# Reading a minibinder interface through its mutations

The surface covered by this binder is a patch of helices and loops where tryptophans and other nonpolar side chains lie among polar and charged ones. It belongs to an antitoxin Xre/MbcA/ParS-like toxin-binding domain-containing protein from Gammaproteobacteria. Every structure and binding outcome here is a computational prediction, with nothing measured.

Target sequence, possibly one domain of the protein: MGPSNAQAFLDQLPIPERAFSDPADYIRLVRTGIPGEVVRQAVQLLGHREMFVRLLHTSSANLSRFYRRKALDPVASEEVLDALRLFAEAERVWGSLDTAGTWLNTPVPALAGERPLDLFDTFEGRQWVREVLRKIEFGEFS

Starting minibinder, 74 residues: DTEFLKKLIKKVKKADSPKARKKLAKEIRSQIRKARKEGASPKIIRFLRALLFLVQNQGDSDGLLKQLEKQLDQ

The patch lies between target residues 92 and 142, so any lower residue number below belongs to the binder. Each round mutates the best design so far and is judged against it.

## Round 1

Problem: What happens when Asn57 changes to Thr in helix 3 and Gln67 to Arg in helix 4?

Solution: The pair is predicted to be deleterious. Arg67 stays against the target's Asp98 and Thr99, adding a salt bridge to Asp98 and a hydrogen bond to Thr102. Position 57 only grazes the target either way. Meanwhile, Arg49 loses backbone hydrogen bonds to Ile136 and Gly139, which may offset the gains.

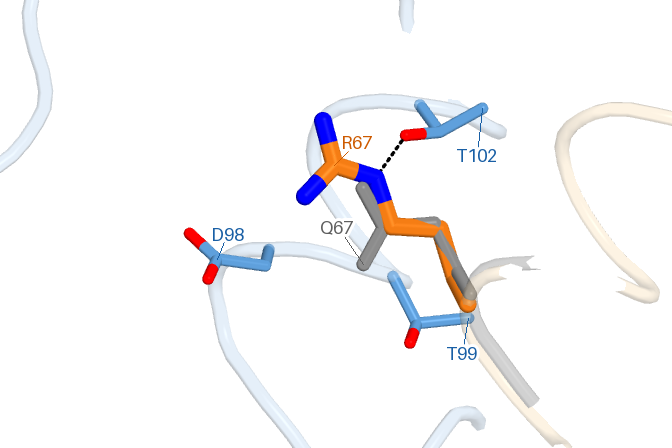
Gln67 to Arg beside target Asp98, Thr99 and Thr102, with the old side chain gray, the new one orange and target residues blue. Only one of the repeated predictions is pictured each time, with dashes for its possible hydrogen bonds; the discussion ignores those that don't recur across predictions.

## Round 2

Problem: How does Phe53 to Trp, in helix 3, affect the interface?

Solution: The prediction is beneficial, and Trp53 is carried forward. Phenylalanine nestles against the target's Trp94, Val132 and Ile136. Tryptophan keeps those neighbors and also reaches Trp103 and Val108, so its larger ring probably fills this hydrophobic pocket more completely.

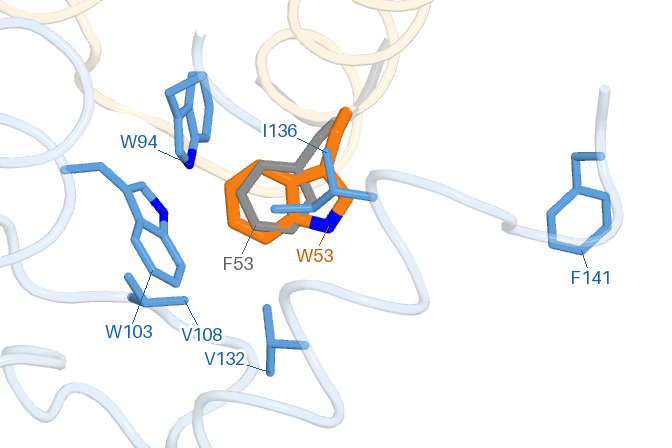
Phe53 to Trp among target Trp94, Trp103, Val108, Val132 and Ile136.

## Round 3

Problem: What does Trp53 to Val do in the same pocket?

Solution: Valine is predicted to be strongly deleterious. It touches Trp94 and Ile136 but no longer reaches Trp103, Val108 or Val132, and the binder's Gln58 loses its hydrogen bond to the Pro107 backbone. Being nonpolar is apparently insufficient without the size to span the pocket.

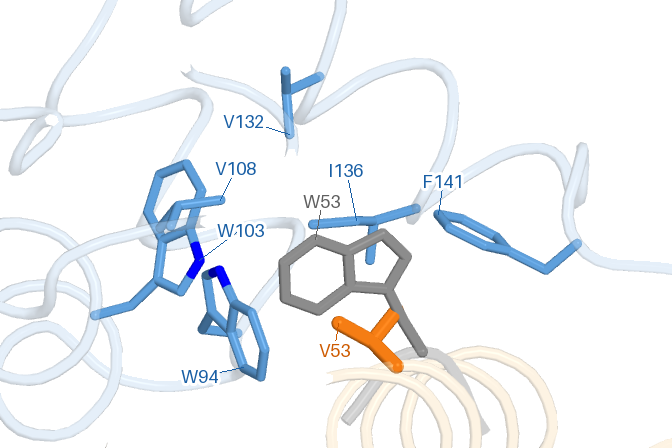
Trp53 to Val with target Trp94, Trp103, Val108, Val132 and Ile136.

## Round 4

Problem: How do Ala50 to Tyr in helix 3 and Leu64 to Met in helix 4 fare together?

Solution: Their predicted effect is deleterious. Tyr50 keeps alanine's contact with Trp94 and adds a hydrogen bond to the Val93 backbone, while Met64 meets Trp94, Thr102 and Trp103 just as leucine does. However, Arg46 leaves Val93 and Arg49 loses some contacts. The bulky tyrosine may crowd its neighbors, though methionine could also contribute.

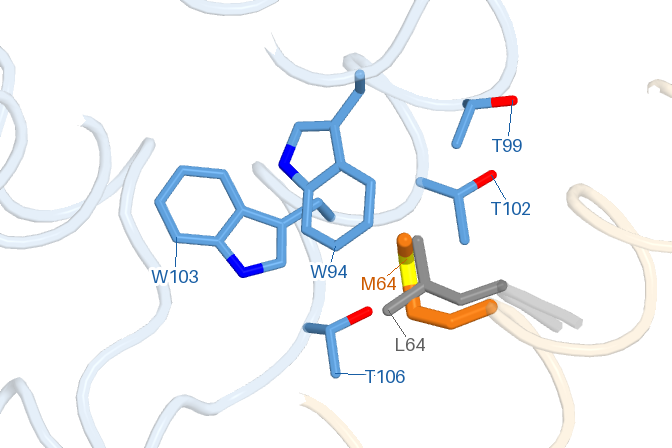
Leu64 to Met near target Trp94, Thr102 and Trp103.

## Round 5

Problem: What follows from Arg36 to Ile in helix 2, combined with Gln67 to Asn?

Solution: This combination is predicted to be deleterious. Ile36 meets Phe141, where arginine has no lasting contact, and Asn67 forms hydrogen bonds to Thr102 and the Asp98 backbone. Arg49 trades its backbone bonds to Ile136 and Gly139 for a bond to Phe138. The new contacts at the mutated sites do not account for the decline.

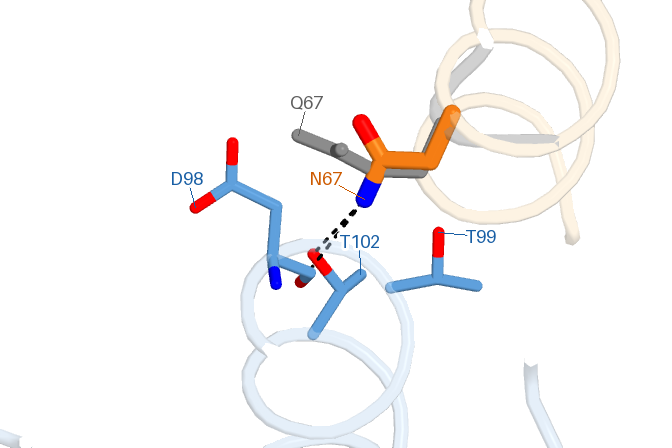
Gln67 to Asn beside target Asp98, Thr99 and Thr102.

## Round 6

Problem: What if Arg49 changes to Asn in helix 3, alongside Gln67 to Arg?

Solution: The result is predicted to be neutral, and neither mutation is kept. Asn49 retains the backbone hydrogen bond to Glu137 but loses those to Ile136 and Gly139. Arg67 again gains a salt bridge to Asp98 and a hydrogen bond to Thr102. Gains and losses may roughly cancel.

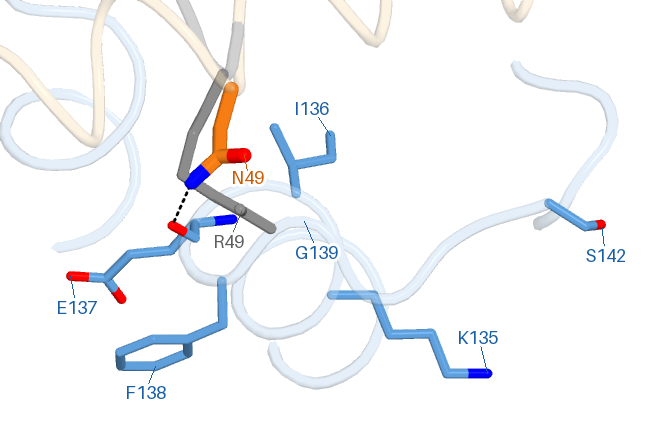
Arg49 to Asn near target Ile136, Glu137, Phe138 and Gly139.

## Round 7

Problem: How does the design respond to Arg46 to Val in helix 3 and Gln58 to Trp in the following loop?

Solution: A strongly deleterious effect is predicted. Arg46 lies against Val93 and Gly95 and bonds to the Trp94 backbone, whereas valine merely brushes Arg92 and Val93. Gln58 forms hydrogen bonds to Trp103 and the Pro107 backbone, while tryptophan finds no stable partner. Both sites lose polar anchors, so either could drive the decline.

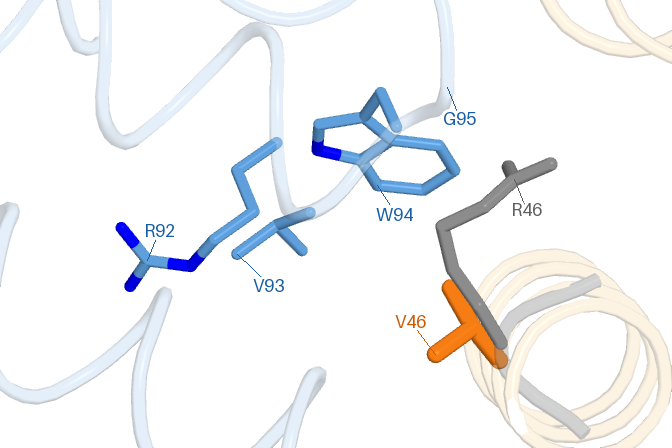
Arg46 to Val near target Arg92, Val93, Trp94 and Gly95.

## Round 8

Problem: What comes of Arg33 to Asn in helix 2 and Gln71 to Ser in helix 4?

Solution: Together they are predicted to be strongly deleterious. Arg33 gives up only a glancing contact with Ser142. Gln71 has more to lose: hydrogen bonds to Thr99 and the Trp94 backbone, plus contact with Gly95 and Ser96. Serine keeps none of these, probably because it is too short. That makes it the likelier cause, although the pairing leaves this unproven.

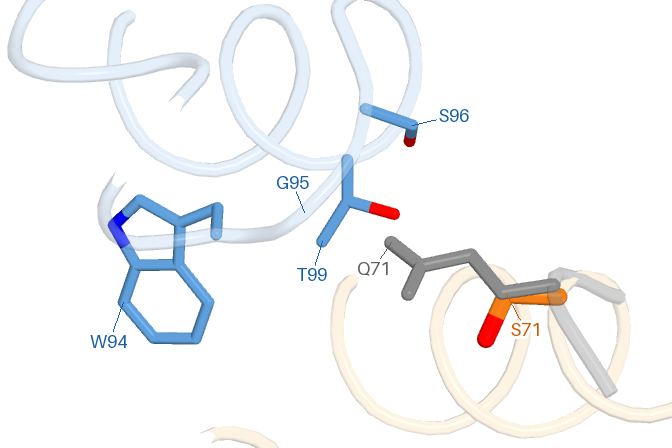
Gln71 to Ser beside target Trp94, Gly95, Ser96 and Thr99.

## Round 9

Problem: What is the effect of Ala50 to Asn?

Solution: Asparagine is predicted to be beneficial and joins the best design so far. Like alanine, it rests against Trp94, while Arg49 loses its bonds to Ile136 and Gly139. The contacts do not explain the gain, though they show that losing these bonds need not be costly.

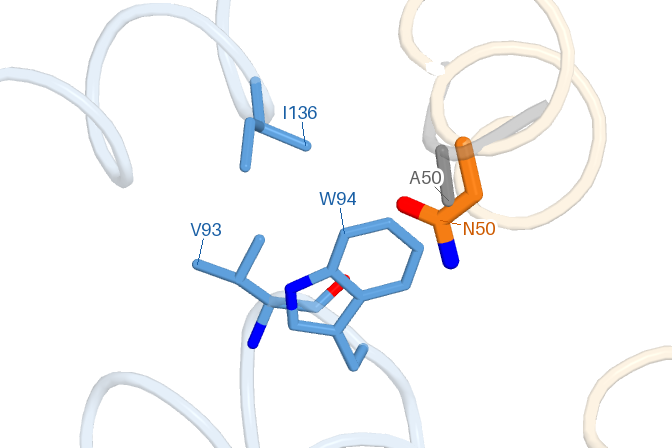
Ala50 to Asn near target Val93, Trp94 and Ile136.

## Round 10

Problem: How does Gln67 to Leu compare?

Solution: The prediction for leucine is deleterious. It touches Asp98, Thr99 and Thr102, as glutamine does, while Trp53 changes neighbors and Gln58 loses its hydrogen bond to Trp103. A nonpolar side chain may suit this polar patch poorly. Polarity is no guarantee, however, since the pairs containing Arg67 or Asn67 bring no improvement either.

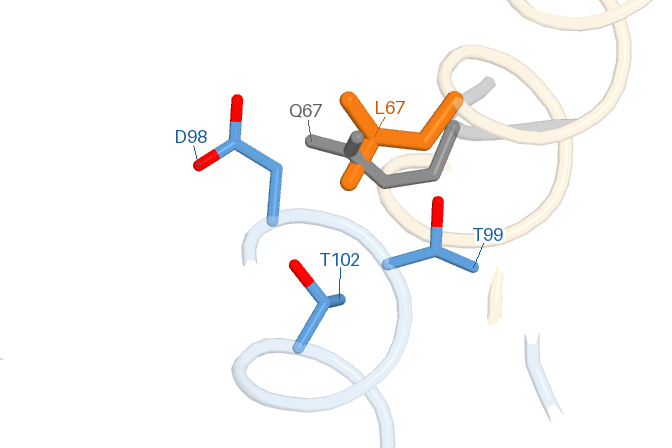
Gln67 to Leu beside target Asp98, Thr99 and Thr102.

## Round 11

Problem: What do Arg49 to Lys and Leu54 to Ile, both in helix 3, do together?

Solution: They are predicted to be beneficial, and both are carried forward. Lys49 preserves the Glu137 backbone hydrogen bond and the salt bridge to Glu140 that arginine makes by this stage. Ile54 takes over leucine's contact with Trp94, and the binder's Arg29 gains a bond to the Glu140 backbone. A subtly better fit is plausible, but neither mutation can be credited alone.

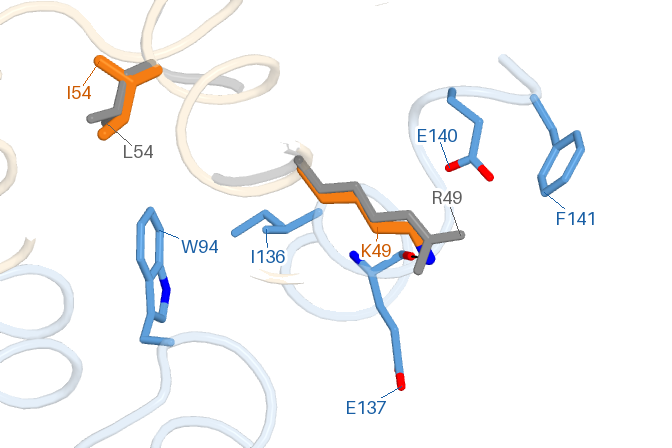
Arg49 to Lys and Leu54 to Ile with target Trp94, Glu137 and Glu140.

## Round 12

Problem: What about Arg29 to Gln in helix 2 with Leu52 to Ile in helix 3?

Solution: Neutral is the predicted outcome, so the best design so far stands. Position 29 moves its backbone hydrogen bond from Glu140 to Phe141, position 52 shifts its contact the same way, and Lys49 loses its salt bridge. This end of the target seems to accept alternative arrangements.

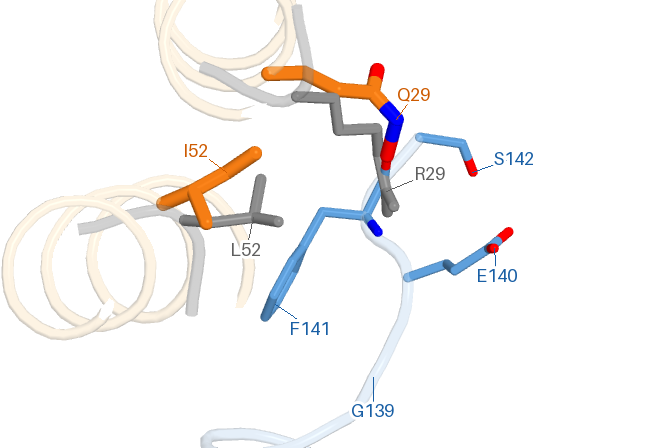
Arg29 to Gln and Leu52 to Ile near target Glu140 and Phe141.

## Round 13

Problem: What happens with Leu68 to Gln in helix 4?

Solution: The mutation is predicted to be strongly deleterious. Leucine sits against Thr99, whereas glutamine makes no persistent target contact. Arg29 and Lys49 also lose their links to Glu140, despite a new salt bridge between Lys70 and Asp98. Leucine may help seat helix 4, which could explain why a modest contact matters so much.

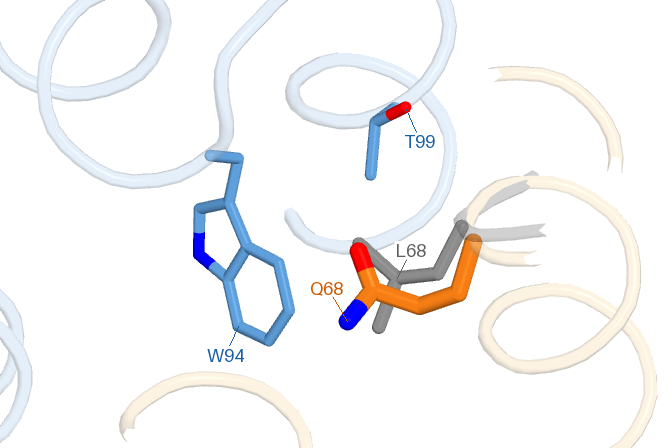
Leu68 to Gln near target Trp94 and Thr99.

## Round 14

Problem: How do Trp53 to Lys and the loop mutation Asp60 to Leu fare?

Solution: The predicted effect is strongly deleterious. The binder shifts on the target, and Lys53 bonds to the Val93 backbone while losing tryptophan's contacts with Ala110 and Val132. Leu60 loses aspartate's faint contact with Thr106. A flexible, charged side chain is probably a poor filling for the hydrophobic pocket, although Leu60 may share responsibility.

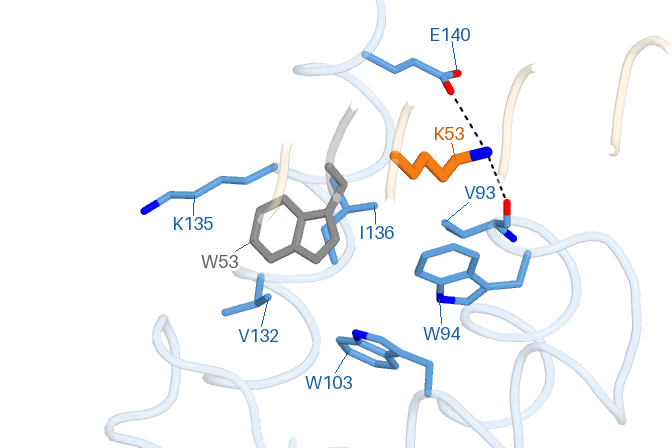
Trp53 to Lys with target Val93, Trp94, Val132 and Ile136.

## Round 15

Problem: What does Trp53 to His do?

Solution: Histidine is predicted to be deleterious. It keeps Trp94 and Ile136 as neighbors and adds a hydrogen bond to Trp103, but loses Ala110 and Val132. The links from Arg29, Arg36 and Lys49 to Glu140 also disappear. The new bond seemingly cannot replace the coverage of a larger ring.

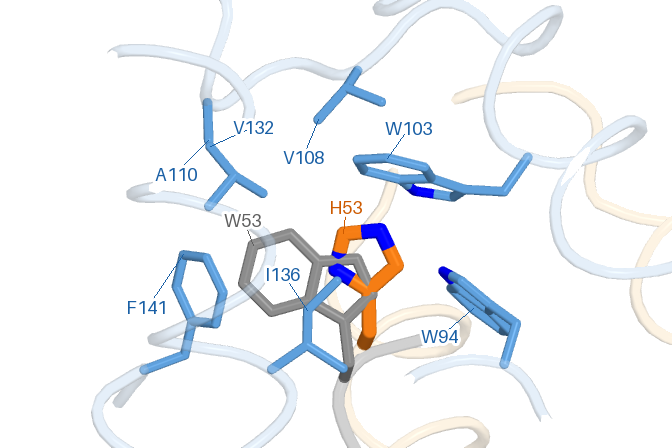
Trp53 to His among target Trp94, Trp103, Ala110, Val132 and Ile136.

## Round 16

Problem: How does the pocket respond to Trp53 to Glu?

Solution: Here the prediction is deleterious. Glutamate touches Trp94 and Ile136 but misses Ala110 and Val132, and the same links to Glu140 are lost. Every smaller replacement for tryptophan loses Val132, which suggests that reach matters whatever the charge.

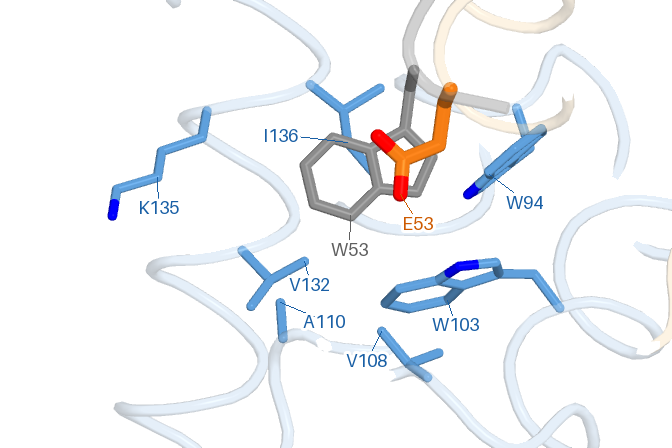
Trp53 to Glu with target Trp94, Ala110, Val132 and Ile136.

## Round 17

Problem: What is the effect of Asp60 to Lys?

Solution: The charge reversal is predicted to be deleterious. Aspartate only skims Thr106 and lysine has no consistent target contact, so direct contacts explain little. Arg29 and Lys49 lose their links to Glu140. Since the design containing Leu60 also declines, aspartate may support the shape of the binder's loop.

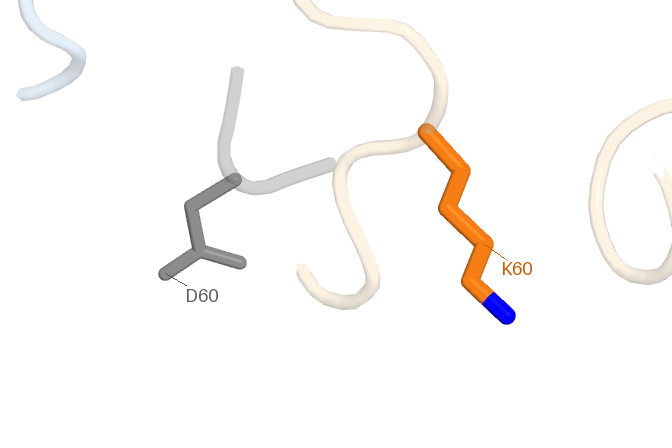
Asp60 to Lys, with the old binder laid onto the new pose and no target residue close enough to draw.

## The best design

The overall best comes from round 11 and carries Arg49 to Lys, Ala50 to Asn, Phe53 to Trp and Leu54 to Ile. It is predicted to be a large improvement on the start, with a confidently modelled interface.

Final sequence: DTEFLKKLIKKVKKADSPKARKKLAKEIRSQIRKARKEGASPKIIRFLKNLLWIVQNQGDSDGLLKQLEKQLDQ

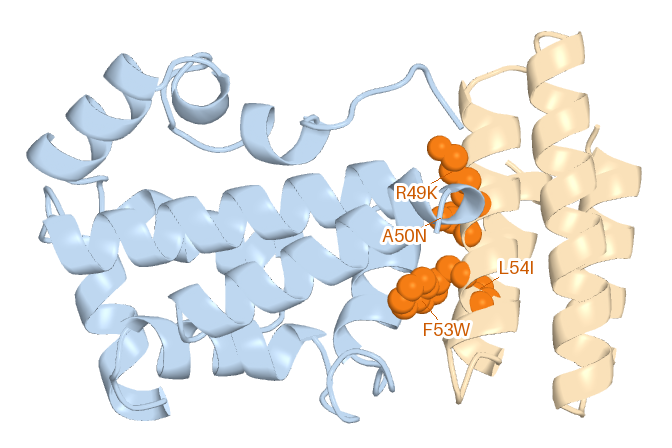
The whole final complex, with the target pale blue, the binder pale orange and side chains that differ from the start as orange spheres.

## What this target wants

The predictions favor a large aromatic side chain at binder position 53, with tryptophan the best tried, against the target's Trp94, Val132 and Ile136. Nonpolar Ile54 and Leu64 also cover Trp94, while Leu68 rests on Thr99. At position 50 they favor asparagine, which bonds to the Val93 backbone in the final model.

Around that core, the favored design uses long polar side chains: Gln58 toward Trp103 and Pro107, Gln71 toward Trp94 and Thr99, Gln67 beside Asp98, and Arg46 along Val93 and Gly95. Arg29, Arg36 and Lys49 gather around Glu140, although that edge appears more adaptable.

The predictions argue against smaller or charged residues at 53, glutamine at 68, leucine at 67 and lysine at 60. Paired mutations also suggest caution about shortening 46 or 71 and adding bulk at 50 or 58. An extra hydrogen bond or salt bridge is no assurance of better predicted binding, so judge each mutation by the whole interface.